Design review of a minibinder against a DUF2218 protein

The target was a bacterial DUF2218 domain-containing protein.

Target sequence: MSHSNFHSTTTFTLNDSTRLVRRLCKHWAHKLTTEYNEEESKVDFGDGKVALFYPQERSLTIKLTTPTESELETIQSVIDRHIERMIPEDEKIDIQWQSSL

Starting binder sequence: QQQLQRRAAAILRRALREGNGPVLHLFAFLDDDERFMQEVIAQNPPDEQAELRRFRRAGQREARRAARRRRRRRQ

This is the structural model for those sequences.
Amino acid sequence: MSHSNFHSTTTFTLNDSTRLVRRLCKHWAHKLTTEYNEEESKVDFGDGKVALFYPQERSLTIKLTTPTESELETIQSVIDRHIERMIPEDEKIDIQWQSSL
Amino acid sequence: QQQLQRRAAAILRRALREGNGPVLHLFAFLDDDERFMQEVIAQNPPDEQAELRRFRRAGQREARRAARRRRRRRQ
């Protein structure tokens, strides 16, 4: 195992963050450990890969942790695509991931 | 969008070139959108597409096994 994990975070504006997080957790609940709470939700991808979701009134913050950089990139891509599919077609969002210090 | 497809294709191509089986499996396990994955695989050279499909089938089998295990354990 590496000596450190890789982290990234995004915060972006959207109309209904709570509904989006609920849909994401429901989507993966049949094959992954998920925890849905009003303030903080979790999707555990296993083997040290975890996404935490912090919904607010008009925004969503996602914090992602993985053991390797390639896994970080992979899960970012998977999350981005699932979110784009789950929001209304006429809603525009801008997801920008930043590495955490 | 097309940007999302290009990023996924780049990640998969690098993982294949580098022999990064864990990343290939992770994509296959997490992403069950068949149309999207077929489009991403098609962006690779023909000889590499067969290998990517093998990884995808293996990851999908593991995802189905995980779903069955979770149903049994939630009782």

Every structure and binding outcome here was predicted, and none was measured.

1. The first round made the binder substitutions Asn20Tyr/Val23His/Ala67Ser. Asn20, in a loop, had hydrogen-bonded to target Ser70, Val23 in helix 2 had rested against the same serine, and Ala67 in helix 4 had touched target His30. With these changes, the predicted complex seemed far more loosely bound. The variant could not be placed reliably on the target, so no single substitution could be blamed, although two larger side chains may have crowded the serine.

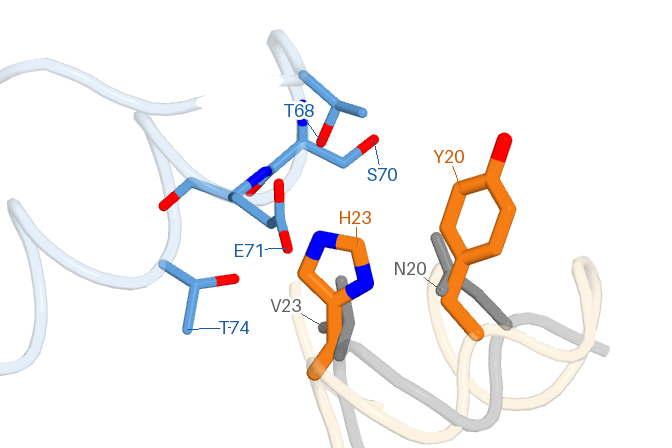
Val23His and Asn20Tyr near target Thr68, Ser70, Glu71 and Thr74, with old side chains in gray, new ones in orange and target residues in blue. Each close-up shows one of several predicted models, with close polar atoms joined by dashes; the description keeps to bonds found in a majority of the models.

2. Leu26Lys/Asp32Met/Ala67Val came next. Leu26 in helix 2 had nestled among target Lys49, Glu71, Thr74 and Ile75, the loop residue Asp32 had grazed target His27, and Ala67 had met target His30. According to the prediction, this variant bound far worse than the parent sequence, and its position on the target was uncertain. Putting a charge in leucine's well-packed site was a plausible cause, though it was not tested alone.

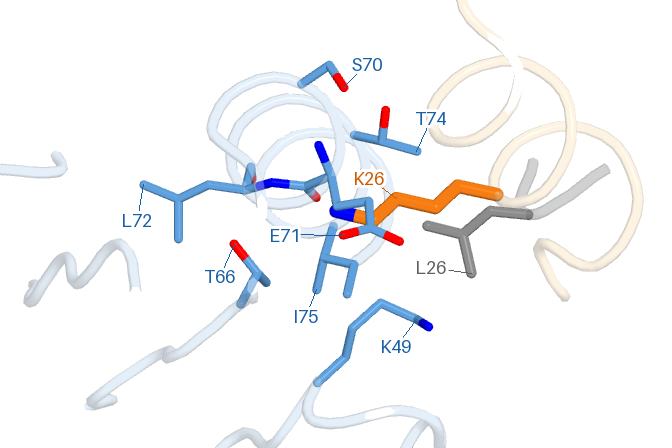
Leu26Lys, overlaid on the parent pose, with target Lys49, Glu71, Thr74 and Ile75.

3. This round combined Val23Gln/Phe29Asp/Phe36Trp. Val23 had touched target Ser70, and Phe36 in helix 3 had leaned on target Arg81. Phe29 in helix 2 had covered target Lys31 and Leu32, with a backbone hydrogen bond to the lysine. The predicted binding outlook was strongly negative. No dependable arrangement of the complex emerged, leaving the exchange of an aromatic ring for a small acid as only one possible explanation.

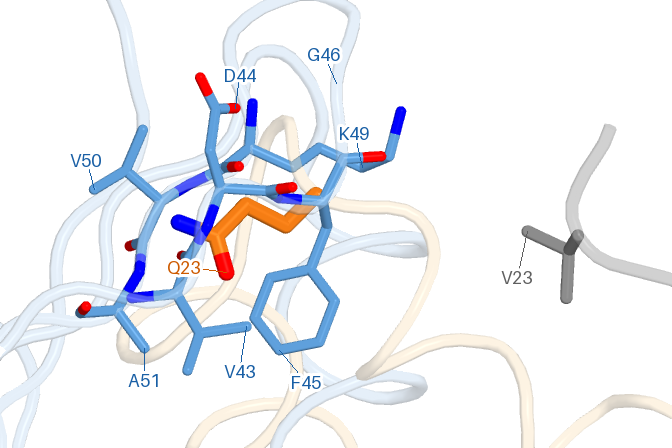
Val23Gln, overlaid on the parent pose, with target residues including Phe45, Lys49 and Val50.

4. Val23His was then tried alone, replacing the valine beside target Ser70. Of the two, parent and variant, the better predicted binder was the parent by a wide margin. Again the binder could not be positioned with confidence. This substitution was therefore enough to produce a loss like that of round 1, perhaps because an imidazole ring fitted poorly where a compact side chain had sat.

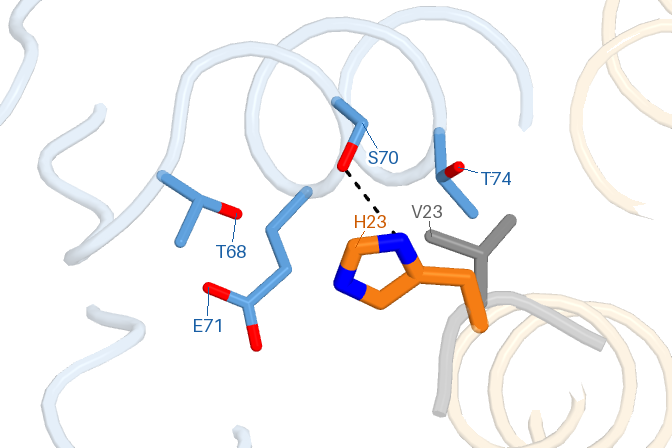
Val23His with target Thr68, Ser70, Glu71 and Thr74.

5. Ala8Leu was examined in helix 1, where alanine had only brushed target Ser77. Predicted binding was diminished by it. The leucine settled against that serine, and binder Arg7 gained a hydrogen bond to it as well. These added contacts did not explain the decline.

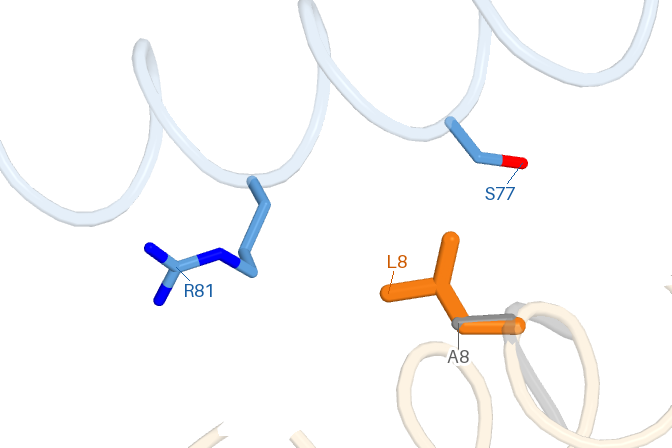
Ala8Leu with target Ser77 and Arg81.

6. Arg7Leu/Val23Thr/Ala67Leu altered three helices. Arg7 in helix 1 had formed a hydrogen bond to target Gln76 and a salt bridge with target Asp80, while Val23 and Ala67 had met target Ser70 and His30, respectively. Computed binding came out far weaker than for the parent sequence. Thr23 hydrogen-bonded to the serine and Leu67 still met the histidine, but Leu7 merely grazed target Ser77. Losing arginine's polar interactions probably contributed, though the other substitutions could not be cleared.

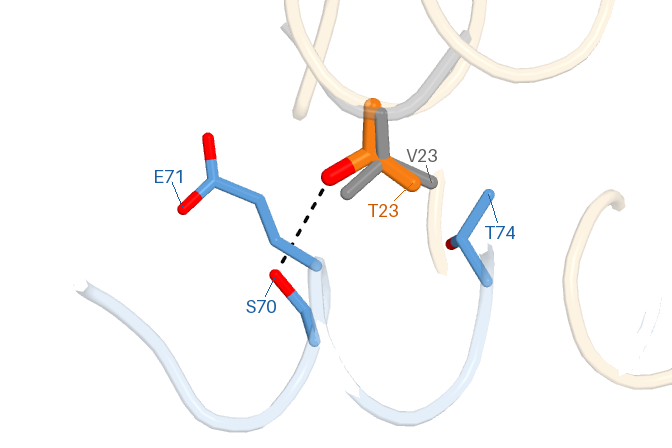
Val23Thr with target Ser70, Glu71 and Thr74.

7. Asp31Glu lengthened an acid in the loop after helix 2 that had formed a salt bridge with target Arg81. With it, the modelled complex seemed more tightly bound, and the variant became the parent sequence. Glu31 kept the bridge and also lay against the arginine. Elsewhere, binder Arg70 gained contact with target His30, while binder Leu30 lost a backbone hydrogen bond to target Trp28. The extra methylene likely added packing without sacrificing the charge pair.

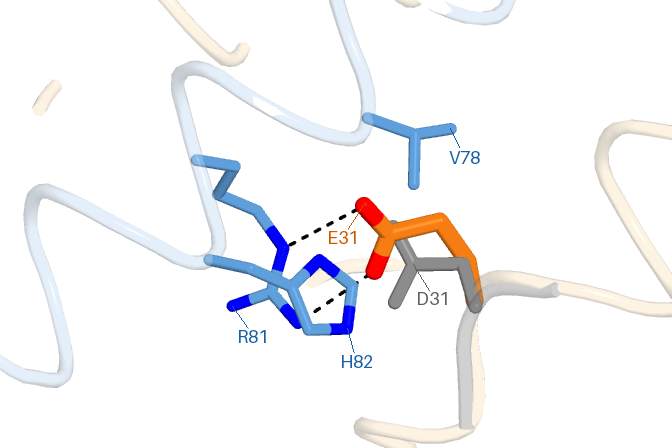
Asp31Glu with target Val78, Arg81 and His82.

8. Ala63Trp changed a helix 4 residue that had lain just within reach of target Lys31. The variant was predicted to bind far worse than the parent sequence. Tryptophan did press against the lysine, but binder Ala66, Ala67 and Arg70 lost their packing against target Lys31, His30 and Leu32, respectively. The bulky indole may have propped the helix away from the target, gaining one contact at its neighbours' expense.

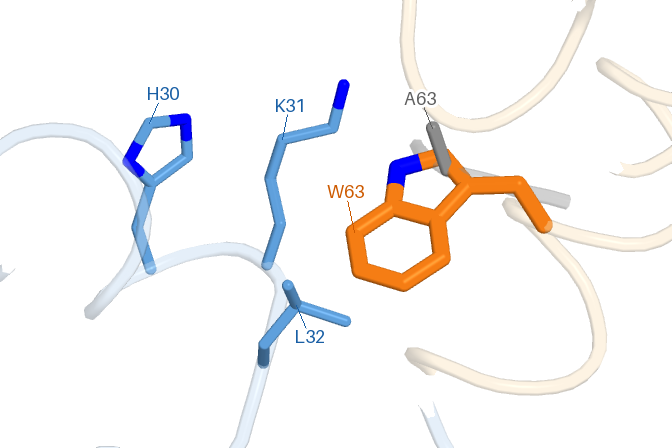
Ala63Trp with target His30, Lys31 and Leu32.

9. Arg7Ser shortened the helix 1 residue that had paired with target Asp80. The computed outlook for binding was negative. Ser7 made no lasting contact with the target. Binder Asp32 picked up a hydrogen bond and packing with target His27 and a salt bridge with target Lys31, but these apparently did not compensate. Together with round 6, this suggested that position 7 benefited from arginine's reach and charge.

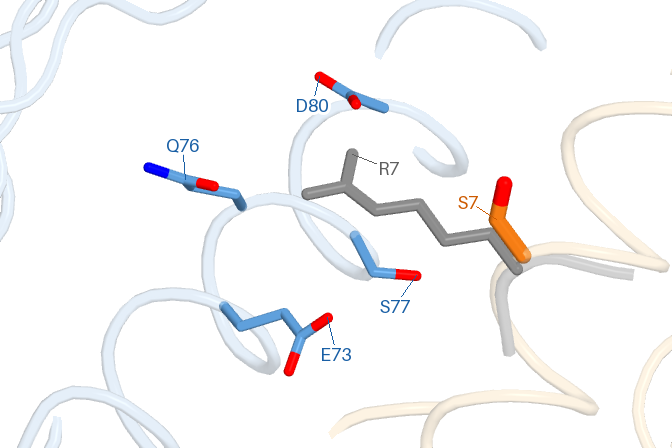
Arg7Ser with target Glu73, Gln76, Ser77 and Asp80.

10. Phe27Met/Phe55Tyr/Arg70Gln followed. Phe27 in helix 2 had rested on target Thr74. In helix 4, Phe55 had made no persistent target contact, whereas Arg70 had lain along target His30, Lys31 and Leu32, hydrogen-bonding to target Thr33 and the backbone of target Ala29 and Leu32. Between parent and variant, the better predicted binder was the variant, and all three substitutions were carried forward. Met27 still met the threonine, and Tyr55 stayed off the interface. Gln70 kept both backbone bonds and the packing against target His30 and Lys31, while binder Glu31 reached target Val78. Removing a positive charge beside the lysine may have helped, but no substitution could be credited individually.

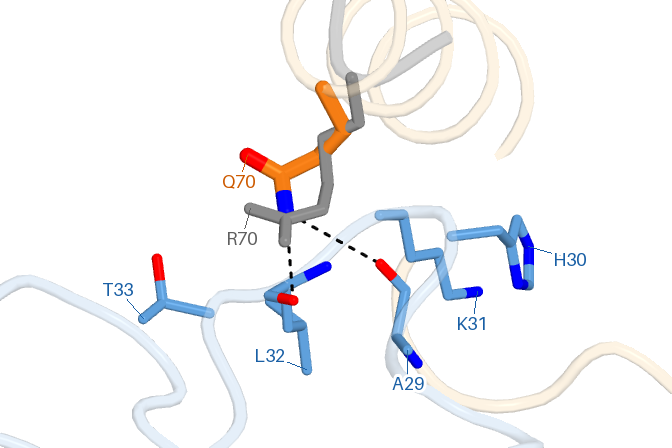
Arg70Gln with target Ala29, His30, Lys31, Leu32 and Thr33.

11. Asn44His was examined at a loop position that had no consistent contact with the target. Predicted binding was enhanced, and the substitution joined the parent sequence. His44 did not engage the target either. Binder Arg7 regained its hydrogen bond to target Gln76, and binder Gln70 lost its bond to the backbone of target Ala29. The effect was presumably indirect, and the contacts offered no clear explanation.

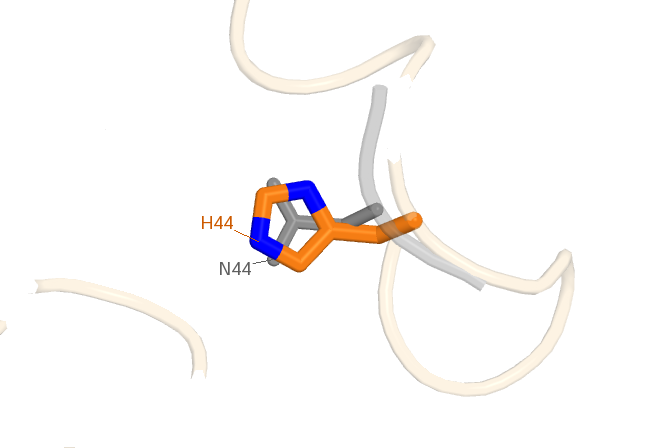
Asn44His, with no target residue near enough to be drawn.

12. Val23His was tried on the updated parent sequence, in which valine still touched target Ser70. Modelled binding came out far weaker than for that parent. His23 lay against target Ser70 and Thr74, hydrogen-bonding to the serine's backbone and to the threonine. However, binder Asn20 lost its bond to the serine, and binder Leu4 and Arg7 lost packing against target Asp80 and Gln76, respectively. Making room for the ring probably shifted the binder enough to disturb helix 1.

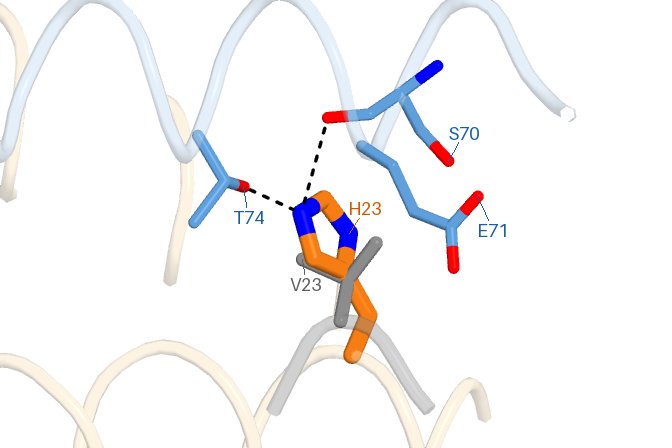
Val23His with target Ser70, Glu71 and Thr74.

13. The next round introduced Arg14Thr/Glu31Arg/Phe36Tyr. Arg14 in helix 1 had formed a salt bridge with target Glu73, Glu31 had touched target Val78 and paired with target Arg81, and Phe36 had leaned on that arginine. With these substitutions, the predicted complex seemed much more loosely bound. Tyr36 preserved its contact, but Thr14 and Arg31 had no stable partners on the target, and binder Leu4 and Arg7 lost some packing. Repulsion between binder Arg31 and target Arg81 was a likely contributor.

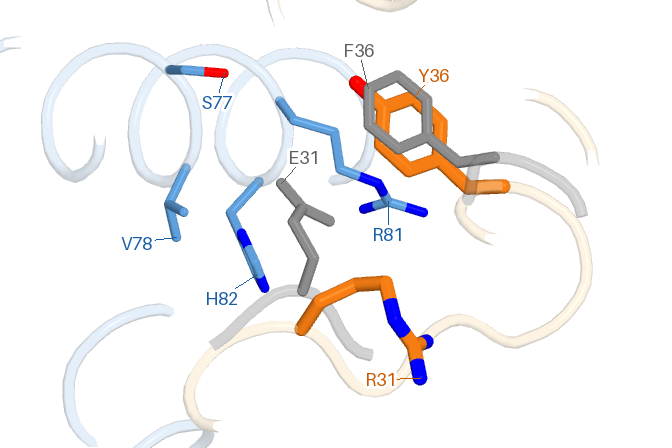
Glu31Arg and Phe36Tyr with target Ser77, Val78, Arg81 and His82.

14. Ile11His/Met27Leu/Glu31Thr was tested next. Ile11 in helix 1 had sat against target Glu73, Met27 against target Thr74, and Glu31 against target Val78 and its salt-bridge partner, target Arg81. According to the prediction, the variant bound far worse than the parent sequence. His11, Leu27 and Thr31 only skimmed target Ser77, Val78 and His82, respectively, and binder Leu4 and Arg7 lost their hold on target Arg81 and Gln76. The changed partners suggested a displaced binder, which could not be traced to one substitution.

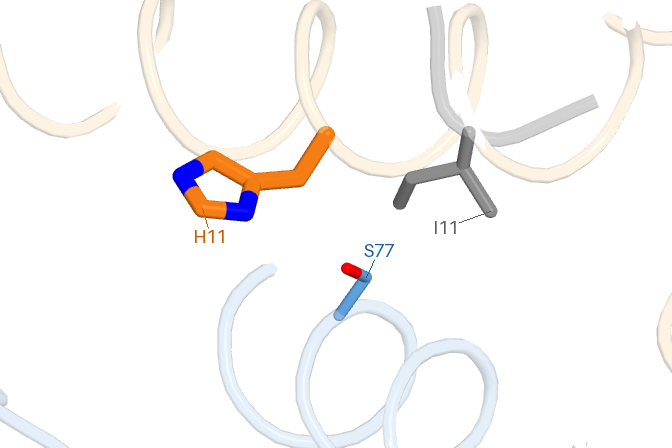
Ile11His with target Ser77, the parent binder overlaid on the variant's pose.

15. Arg14Tyr replaced the helix 1 arginine that had paired with target Glu73. The predicted binding outlook was about neutral, and the parent sequence was retained. Tyr14 had no lasting target contact, so the salt bridge appeared dispensable. This also made its loss a less likely cause of the decline in round 13.

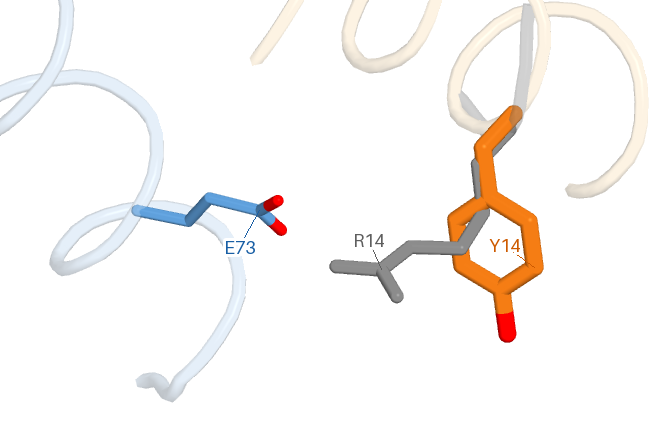
Arg14Tyr with target Glu73.

16. Glu31Val/Ala67Glu/Gln70Arg changed the loop after helix 2 together with helix 4. Glu31 had engaged target Val78 and Arg81, while target His30 and Lys31 had been touched lightly by Ala67 and more fully by Gln70. Of the two sequences, the parent was expected to bind better. Glu67 met the histidine, and Arg70 recovered its hydrogen bonds to target Ala29, Leu32 and Thr33. Val31 still touched target Arg81 but could not form a salt bridge, a loss that may have outweighed any benefit in helix 4.

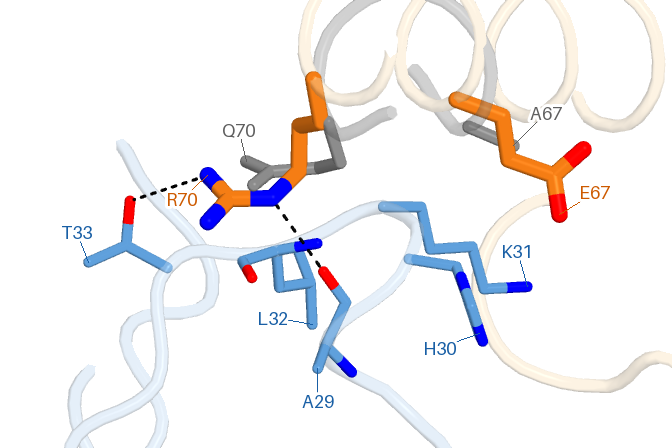
Gln70Arg and Ala67Glu with target Ala29, His30, Lys31, Leu32 and Thr33.

17. This round made Phe29His/Asp33Met/Ala66Gln. Phe29 had covered target Lys31 and Leu32, the loop residue Asp33 had formed salt bridges with target Arg81 and Arg85, and Ala66 in helix 4 had abutted target Lys31. Predicted binding was greatly diminished. His29 kept only the backbone hydrogen bond to the lysine, Met33 touched target Arg85 without either bridge, and Gln66 made only glancing contacts. Lost aromatic packing and lost charge pairing were both plausible causes that this round could not separate.

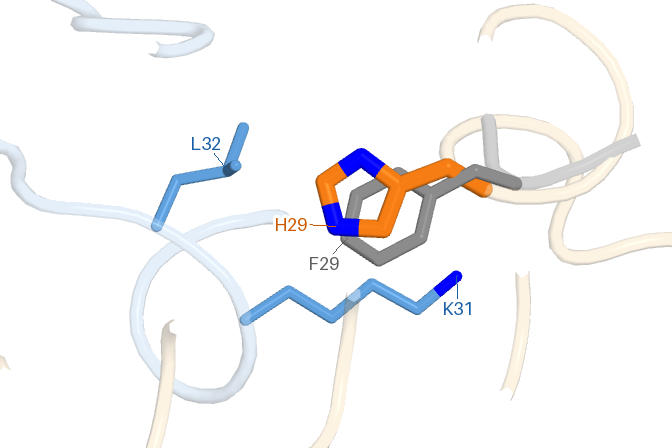
Phe29His with target Lys31 and Leu32.

The best design overall came from round 11 and carried Phe27Met/Asp31Glu/Asn44His/Phe55Tyr/Arg70Gln. It was predicted to bind far better than the starting design, with a confidently modelled interface.

Final binder sequence: QQQLQRRAAAILRRALREGNGPVLHLMAFLEDDERFMQEVIAQHPPDEQAELRRYRRAGQREARRAARRQRRRRQ

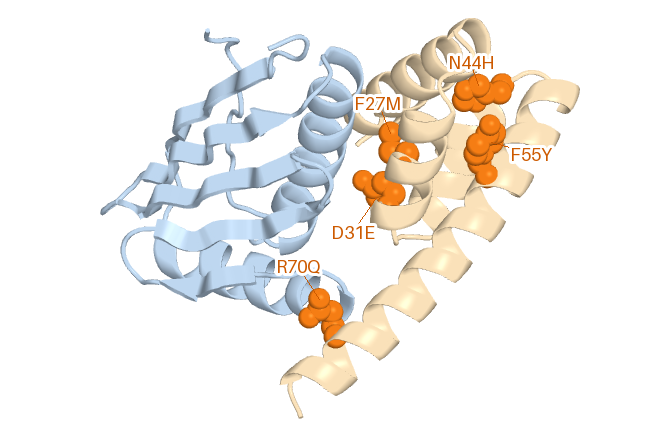
The final complex, with the target in pale blue, the binder in pale orange and side chains that differ from the start as orange spheres.

The predictions favored acidic binder residues facing target Arg81 and Arg85. The clearest case was position 31, where glutamate outperformed aspartate, and variants carrying arginine, threonine or valine among other substitutions all fared worse. In the final model, binder Asp32 and Asp33 added salt bridges to this patch, while binder Leu4 and Phe36 lay against target Arg81. A long, positive side chain was favored at binder position 7, opposite target Asp80, whereas the charge at position 14 appeared optional. Histidine was preferred to asparagine at position 44 for reasons that remained unclear.

The favored design also kept nonpolar binder residues Ile11, Val23, Leu26, Met27 and Leu30 along the target helix from Ser70 to Val78, with aromatic Phe29 over target Lys31 and Leu32. In helix 4, it used small residues at positions 63 and 66 and glutamine at 70, close to target Lys31. Support for most of these positions came only from modelled contacts or combined substitutions. The predictions argued most directly against histidine at 23, tryptophan at 63 and leucine at 8, each of which added local contacts yet weakened computed binding, and they favored keeping those positions compact.